# Mutating a minibinder against an HNH nuclease domain protein

The target is an HNH nuclease domain-containing protein from a Puniceicoccaceae bacterium.

Target sequence: MSELKRFPIKYIRDYIKKDYKLRDKCYICGSEKNLELHHLFSISQLFNEWCIKNKVIEIDTVEKITSLREKFAIDCKHSLDHHNLFTLCKAHHQRLHTIYGQRYSNHLAPKIKNWLDIQKEKHGK

Starting minibinder sequence: GDEDEEADDEFNYNMQQSPKKLKKKFEKLMKGASPEQRKKLKKIFEERLEKLMRRFLRKLQQFFQQ

Predicted starting complex, target first:
């Protein structure tokens, strides 16, 4: 039985993020510099909600978290999908979090998506 | 970054400690119990676990509010 050496959520993030790719320019302004990836839906919030719903109460081994993360990824695939990832330059990523908060609730995701599209339209005409 | 990963990591870990302790308590009680007593204990465990999960849902909503 292999004990966990890190917080369980770190194993989740490693698994979910393995295929995420940064695009070559900012979604809003087209800048190619200082690019960061923004997750419209927080992986941490999704996983905590999923654990509560599924009454997951013991994640103490590598074997357990390995099995759980596969189920989590399937159950939440719509929210984790690549269409909910946005590449933003540092300036616009910081502005997003200034407006909506560093730890905004995932129920705000549609509103934030709309804000992203409005900002993109302003820069692209 | 996007999230404060250290705070999120700790929140998830802490959320699991109370249910883990509750599970261990009931496993000890069930060891010495008859089949009928185990059925009653399982029902009590599920009721307490449900209350605990609802409390954690409220804490999660507060943690992820702006």
């Amino acid at each position: 039985m292999s004990e966990l050496k890190r917080f369980p959520i770190k194993y989740i993030r490693d698994y979910i993020k393995k295929d995420y790719k940064l695009r070559d320019k900012c979604y809003i302004c087209g800048s190619e510099k200082n690019l960061e990836l923004h997750h419209l839906f927080s992986i941490s919030q999704l996983f905590n909600e999923w654990c509560i719903k599924n009454k997951v109460i013991e994640i103490d081994t590598v074997e357990k978290i390995t099995s759980l993360r596969e189920k989590f990824a399937i159950d939440c695939k719509h929210s984790l999908d690549h269409h909910n990832l946005f590449t933003l330059c540092k300036a616009h990523h910081q502005r997003l979090h200034t407006i909506y908060g560093q730890r905004y609730s995932n129920h705000l995701a549609p509103k934030i998506k709309n804000w992203l599209d409005i900002q993109k339209e302003k820069h692209g005409k | 970054g996007d999230e404060d990963e250290e705070a999120d990591d700790e929140f998830n870990y802490n959320m699991q400690q109370s249910p883990k302790k509750l599970k261990k308590k009931f496993e000890k009680l069930m060891k010495g119990a008859s089949p009928e007593q185990r059925k009653k204990l399982k029902k009590i465990f599920e009721e307490r676990l449900e209350k605990l999960m609802r409390r954690f849902l409220r804490k999660l909503q507060q943690f992820f509010q702006q």

Every structure and binding outcome here comes from computation, not from laboratory measurement.

1. The first variant is D4W. Binder residue D4 sits in the N-terminal loop, where it only grazes the target's R103. Predicted affinity decreases sharply, and the model can no longer place the binder with confidence. A bulky indole may be hard to accommodate here, but without a reliable structure that is a guess. The starting sequence remains the best design so far.

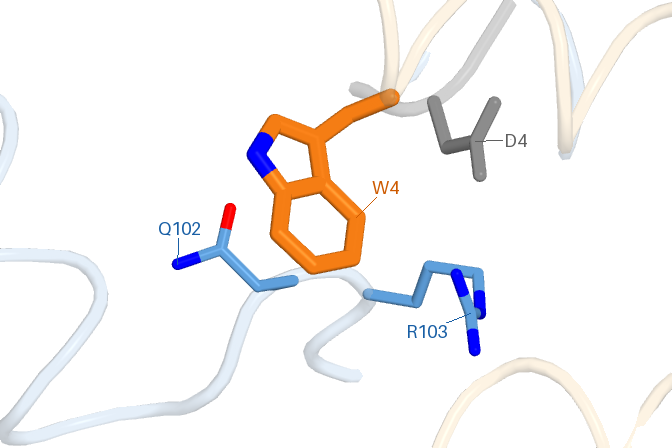
D4W near target Q102 and R103, with the old side chain in gray, the new one in orange and target residues in blue. Throughout, dashed lines are the polar contacts of just the one model drawn; some don't hold up in repeat predictions, and the text doesn't count them.

2. D4N replaces the same aspartate, on the fringe of target R103, with a neutral amide of similar size. Predicted binding is essentially unchanged, and the mutation is not kept. The asparagine brushes R103 just as lightly, which suggests that the negative charge at this position contributes little.

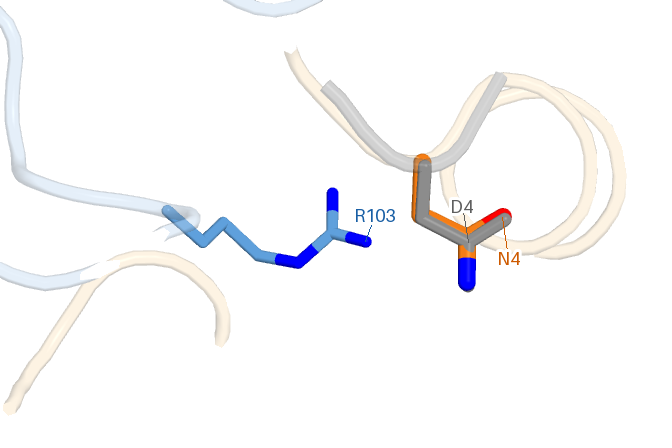
D4N beside target R103.

3. Next comes L49Y/F64L. On the binder, L49 in the second helix rests against target K55, while F64 in the C-terminal loop lies against target S44, Q45 and R103 and forms a backbone hydrogen bond with S105. The modelled interaction gets much weaker, with no dependable bound structure. Losing the broad ring at 64 or crowding position 49 could each be responsible, and both mutations are dropped.

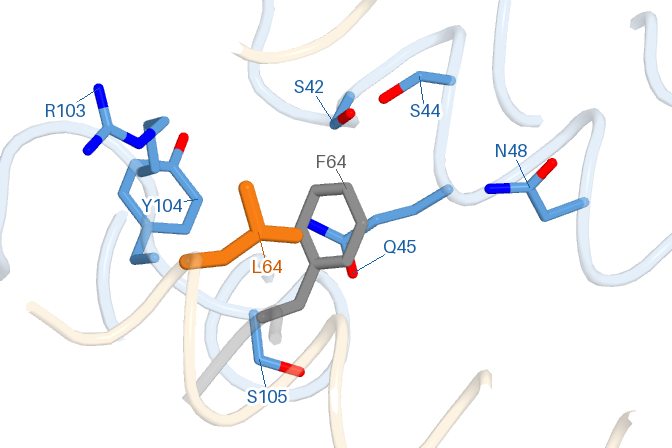
F64L among target S44, Q45, R103 and S105.

4. N12K/F63N changes both binder helices. N12 touches target F47 and N48 and hydrogen-bonds to the latter, and F63 leans on target R103. The pair is expected to hurt badly and is discarded. The binder's placement becomes uncertain, so the cause is hidden, though a long, charged lysine seems an awkward substitute for a short hydrogen-bonding amide.

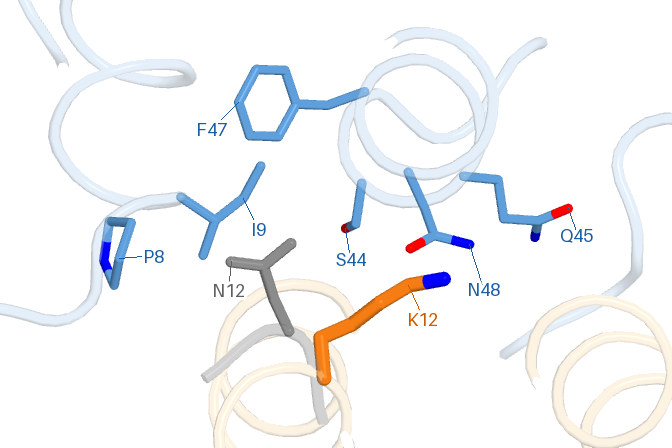
N12K near target F47 and N48.

5. D4N/F64Y revisits the binder's light contact with target R103 and adds a hydroxyl to the ring that meets target S44, Q45 and R103. Predicted affinity increases, making this the best design so far. Y64 retains Q45, R103 and the backbone bond to S105, while N4 gains a hydrogen bond to R103 involving the backbone. Salt bridges also appear from binder D2 to target K17 and from binder E5 to target R13, though binder D8 loses its own to R13. Since D4N alone was neutral, the tyrosine is the likelier contributor, perhaps because it suits these polar surroundings.

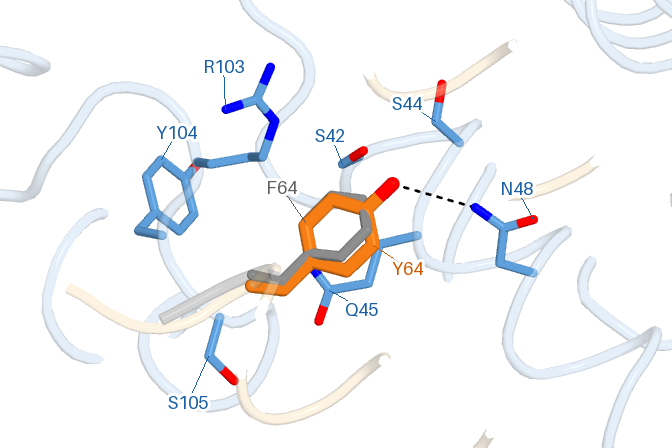
F64Y among target S44, Q45, R103 and S105.

6. Q66E puts an acid on the binder's last residue, which makes only glancing contact with target Y100 and L108. The modelled interaction holds about steady, so Q66 stays. The glutamate finds no lasting partner, and binder N4 loses its hydrogen bond to target R103. Neither the tip of the chain nor that bond appears to matter much.

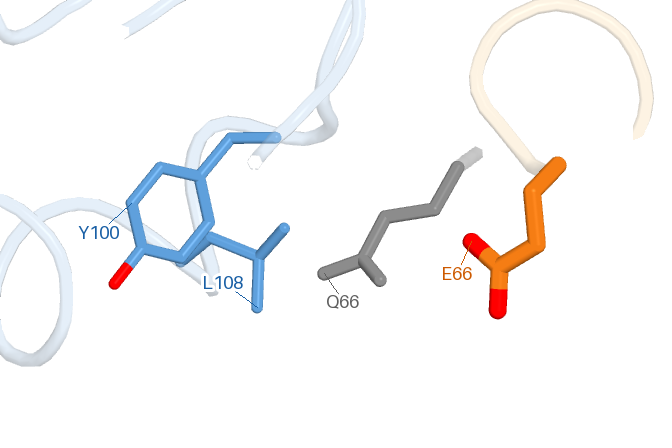
Q66E near target Y100 and L108.

7. In F11Q, a ring on the binder's first helix that lies against target N48 becomes a polar amide. This is predicted to weaken binding greatly, and F11 is retained. No trustworthy complex emerges. Glutamine could in principle hydrogen-bond to asparagine, but the broad, nonpolar face of phenylalanine seems more valuable here.

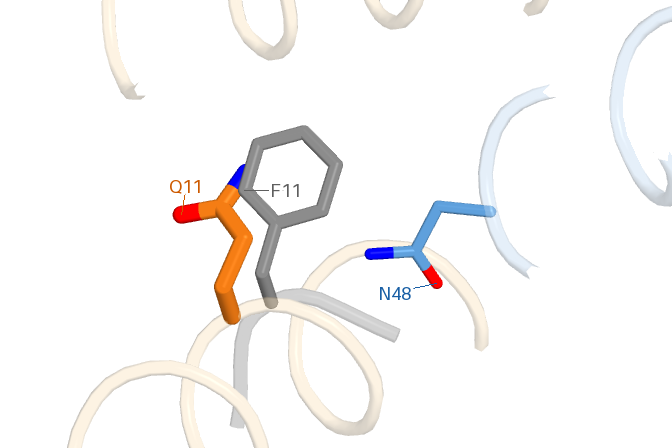
F11Q next to target N48.

8. N12M swaps the binder asparagine that touches target F47 and hydrogen-bonds to N48 for a flexible, nonpolar side chain. Predicted affinity decreases, and the variant is set aside. Methionine still contacts N48 but cannot reproduce the hydrogen bond. Binder D2 and D8 also lose their salt bridges to target K17 and R103. The small amide probably helps hold the first helix in position.

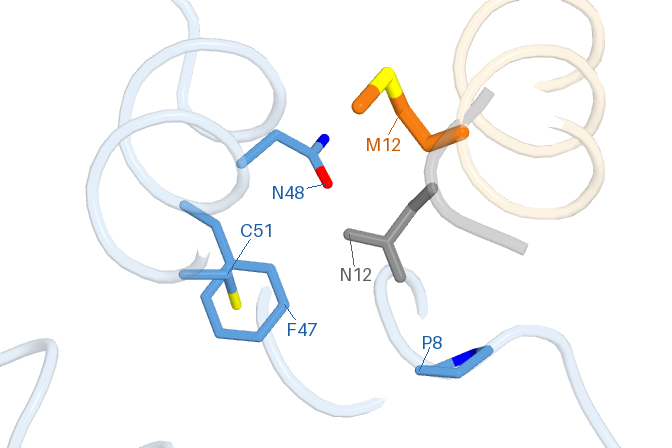
N12M near target F47 and N48.

9. K23S/K24E removes neighboring lysines from the binder's first helix. K23 lies along target I57 and E58 and forms a salt bridge with E58, whereas K24 has no consistent partner. The modelled interaction gets weaker, so both lysines stay. S23 hardly reaches I57, and E24 puts a negative charge close to E58. Lost attraction and added repulsion are both plausible causes, and this variant cannot separate them.

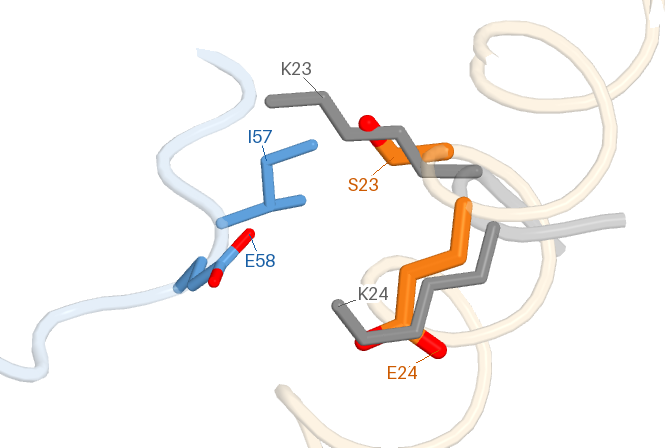
K23S/K24E beside target I57 and E58.

10. Q16M alters a binder glutamine that contacts target I59 and hydrogen-bonds to its backbone. The mutation is expected to help, and it joins the best design so far. M16 gives up the hydrogen bond but nestles among target C51, V56, I57 and I59. Covering this hydrophobic patch apparently outweighs the lost polar contact. The same side chain fared differently at position 12, where its main partner was an asparagine.

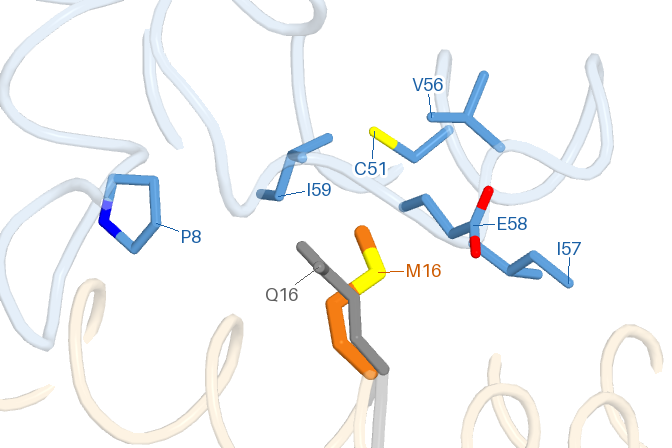
Q16M among target C51, V56, I57 and I59.

11. E10D/L57D introduces an aspartate into each binder helix. E10 skims target F7, and L57 is only just in contact with target I52. Predicted affinity hardly moves, and neither mutation is adopted. D10 forms a salt bridge with target R6, D57 stays at the edge of I52, and binder Y13 loses its contact with target F7. The positions may be too peripheral to matter, or gains and losses may cancel.

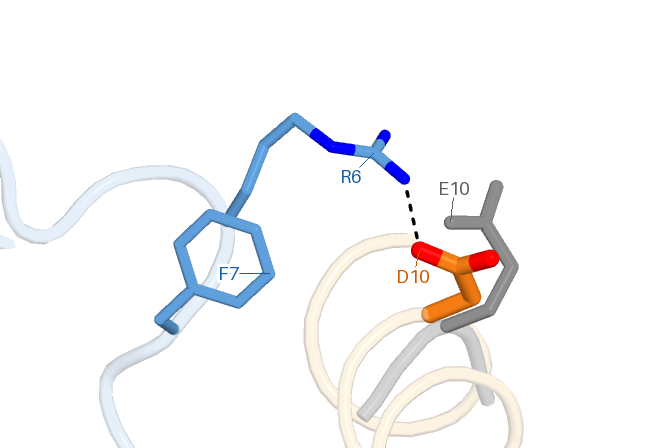
E10D near target R6 and F7.

12. The next variant is D2T/M53V. In the best design so far, binder D2 hydrogen-bonds to target H39, and M53 in the second helix sits against target I52. Predicted affinity falls steeply, the binding arrangement becomes unreliable, and the pair is rejected. Valine is shorter than methionine and less comfortable in a helix, so it may fail to cover I52. The loss of the aspartate could matter too.

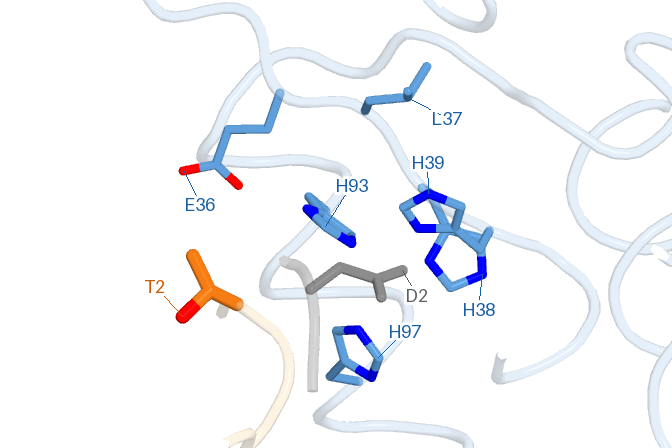
D2T near target H38 and H39.

13. F11T returns to the binder ring that covers target N48, this time with a small, branched, polar replacement. It is expected to hurt severely, and F11 stays. As with glutamine, the model cannot settle on a convincing complex. Together these results suggest that position 11 needs bulk and nonpolar surface, although no other hydrophobic residue has been tested there.

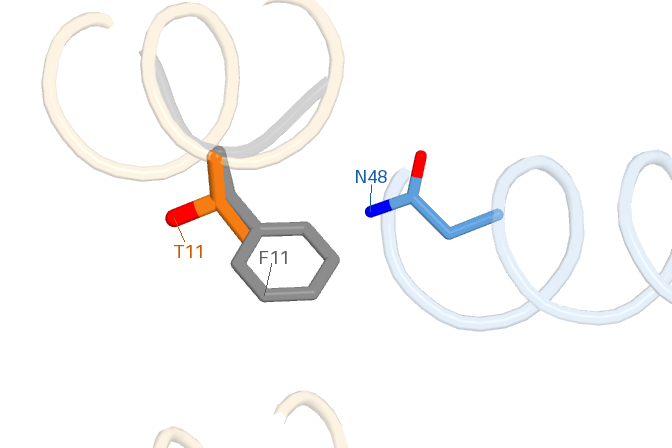
F11T next to target N48.

14. F63M replaces the ring near the end of the binder's second helix that leans on target R103. The mutation is predicted to strengthen binding and is carried forward. M63 itself scarcely meets R103, so its own contacts do not explain the gain. Elsewhere, binder F11 and L57 close onto target I52 and N4 regains its bond to R103, while binder M16 slips away from target C51. The more flexible side chain may let the helices settle differently.

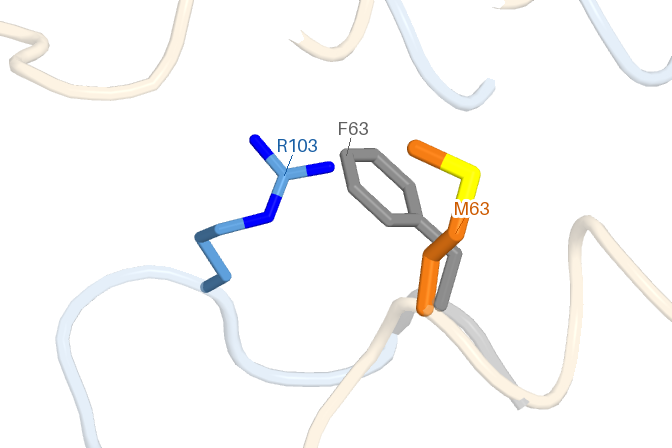
F63M beside target R103.

15. A7K/P19L changes the binder's first helix at A7, which is just within reach of target R103, and at P19, which touches target I57. The modelled interaction gets stronger, and this becomes the best design so far. L19 keeps the I57 contact, binder L49 joins it there, and binder M16 returns to target C51. K7 lies against R103 despite their like charges. Leucine may offer a steadier helix and more nonpolar surface than proline, but neither mutation is tested alone.

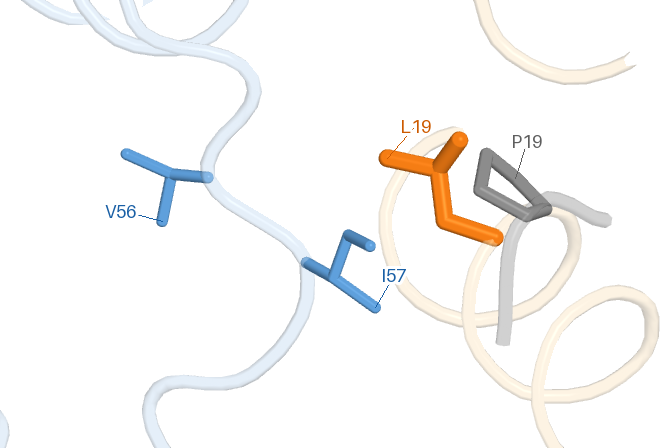
P19L beside target V56 and I57.

16. D8N/M63E moves a negative charge from one binder helix to the other. D8 contacts target S44 and forms a salt bridge with R103, which M63 only brushes. Predicted affinity decreases by a wide margin, and both mutations are discarded. N8 keeps S44 and hydrogen-bonds to R103, E63 takes over the salt bridge, and binder F56 loses touch with target I52. A bridge to R103 is therefore not sufficient. The charge may be needed at position 8, or position 63 may prefer a nonpolar residue.

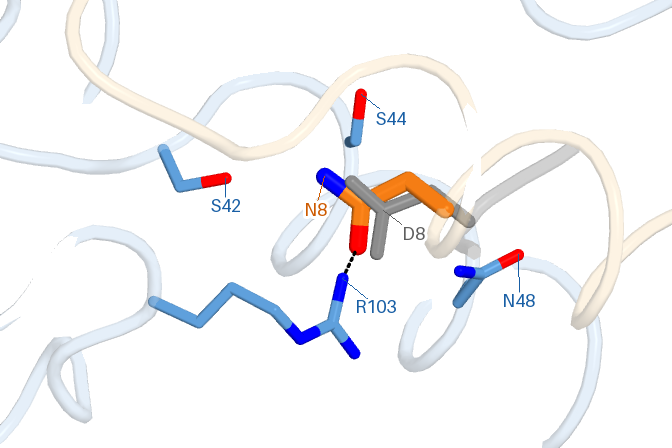
D8N near target S44 and R103.

17. L60I rearranges the branching of a leucine in the binder's second helix that lies across target N48 and E49. This is predicted to weaken binding substantially, so L60 stays. I60 touches the same residues, and the contacts do not fully explain so large a drop. Binder F56 does lose target I52, and other contacts shift along the first helix. Isoleucine branches closer to the backbone, which may disturb the fit.

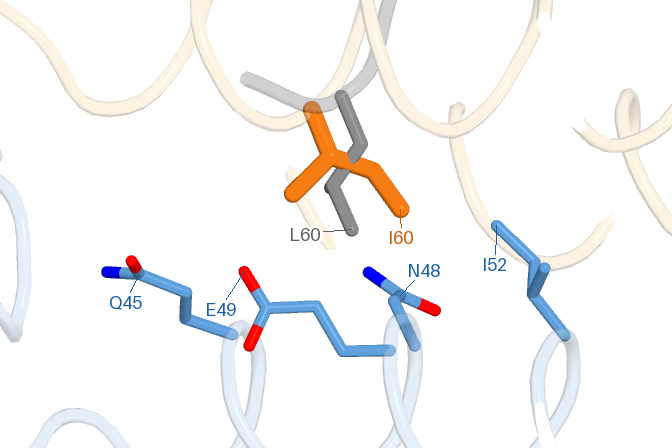
L60I near target N48, E49 and I52.

The best design overall is variant 15, which carries D4N/A7K/Q16M/P19L/F63M/F64Y. Its predicted binding is far stronger than that of the starting design, and its interface is modelled with confidence.

Final minibinder sequence: GDENEEKDDEFNYNMMQSLKKLKKKFEKLMKGASPEQRKKLKKIFEERLEKLMRRFLRKLQQMYQQ

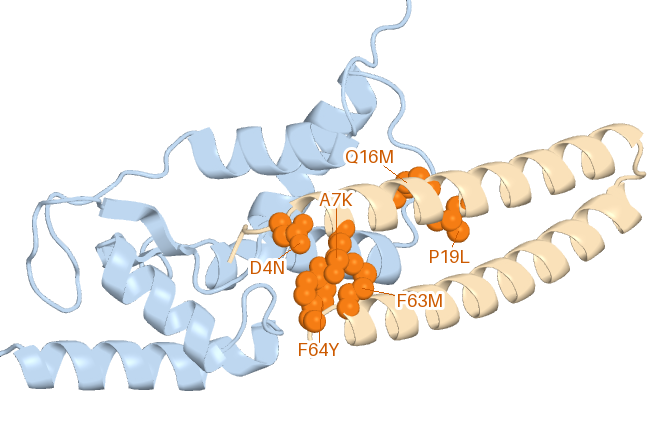
The final complex, with the target in pale blue, the binder in pale orange and side chains that differ from the start as orange spheres.

The predictions favor a binder that covers the target's hydrophobic surface from C51 to I59. Methionine at binder position 16 reaches into this patch, L19 and L49 meet target I57, and F11, M15, M53, F56 and L57 surround target I52. Around target N48, the preferences look strict: a large nonpolar side chain at binder position 11, a hydrogen-bonding asparagine at 12, and leucine rather than isoleucine at 60. Near target R103, the models favor tyrosine at binder position 64 and methionine over phenylalanine at 63.

Complementary charges border this core. Binder E5, D8 and D9 pair with target K10, R13, K17 and R103, while binder K23 and E50 pair with target E58 and K55. Of these binder residues, only D8 and K23 were mutated, each alongside another change, so their individual value is uncertain.

The predictions argue against tryptophan at binder position 4, polar residues at 11, methionine at 12 and isoleucine at 60. More tentatively, they discourage an acid near target E58 and moving the charge from binder position 8 to 63. A new salt bridge is no guarantee of better predicted binding, and nonpolar side chains are favored most clearly where the target offers a matching surface.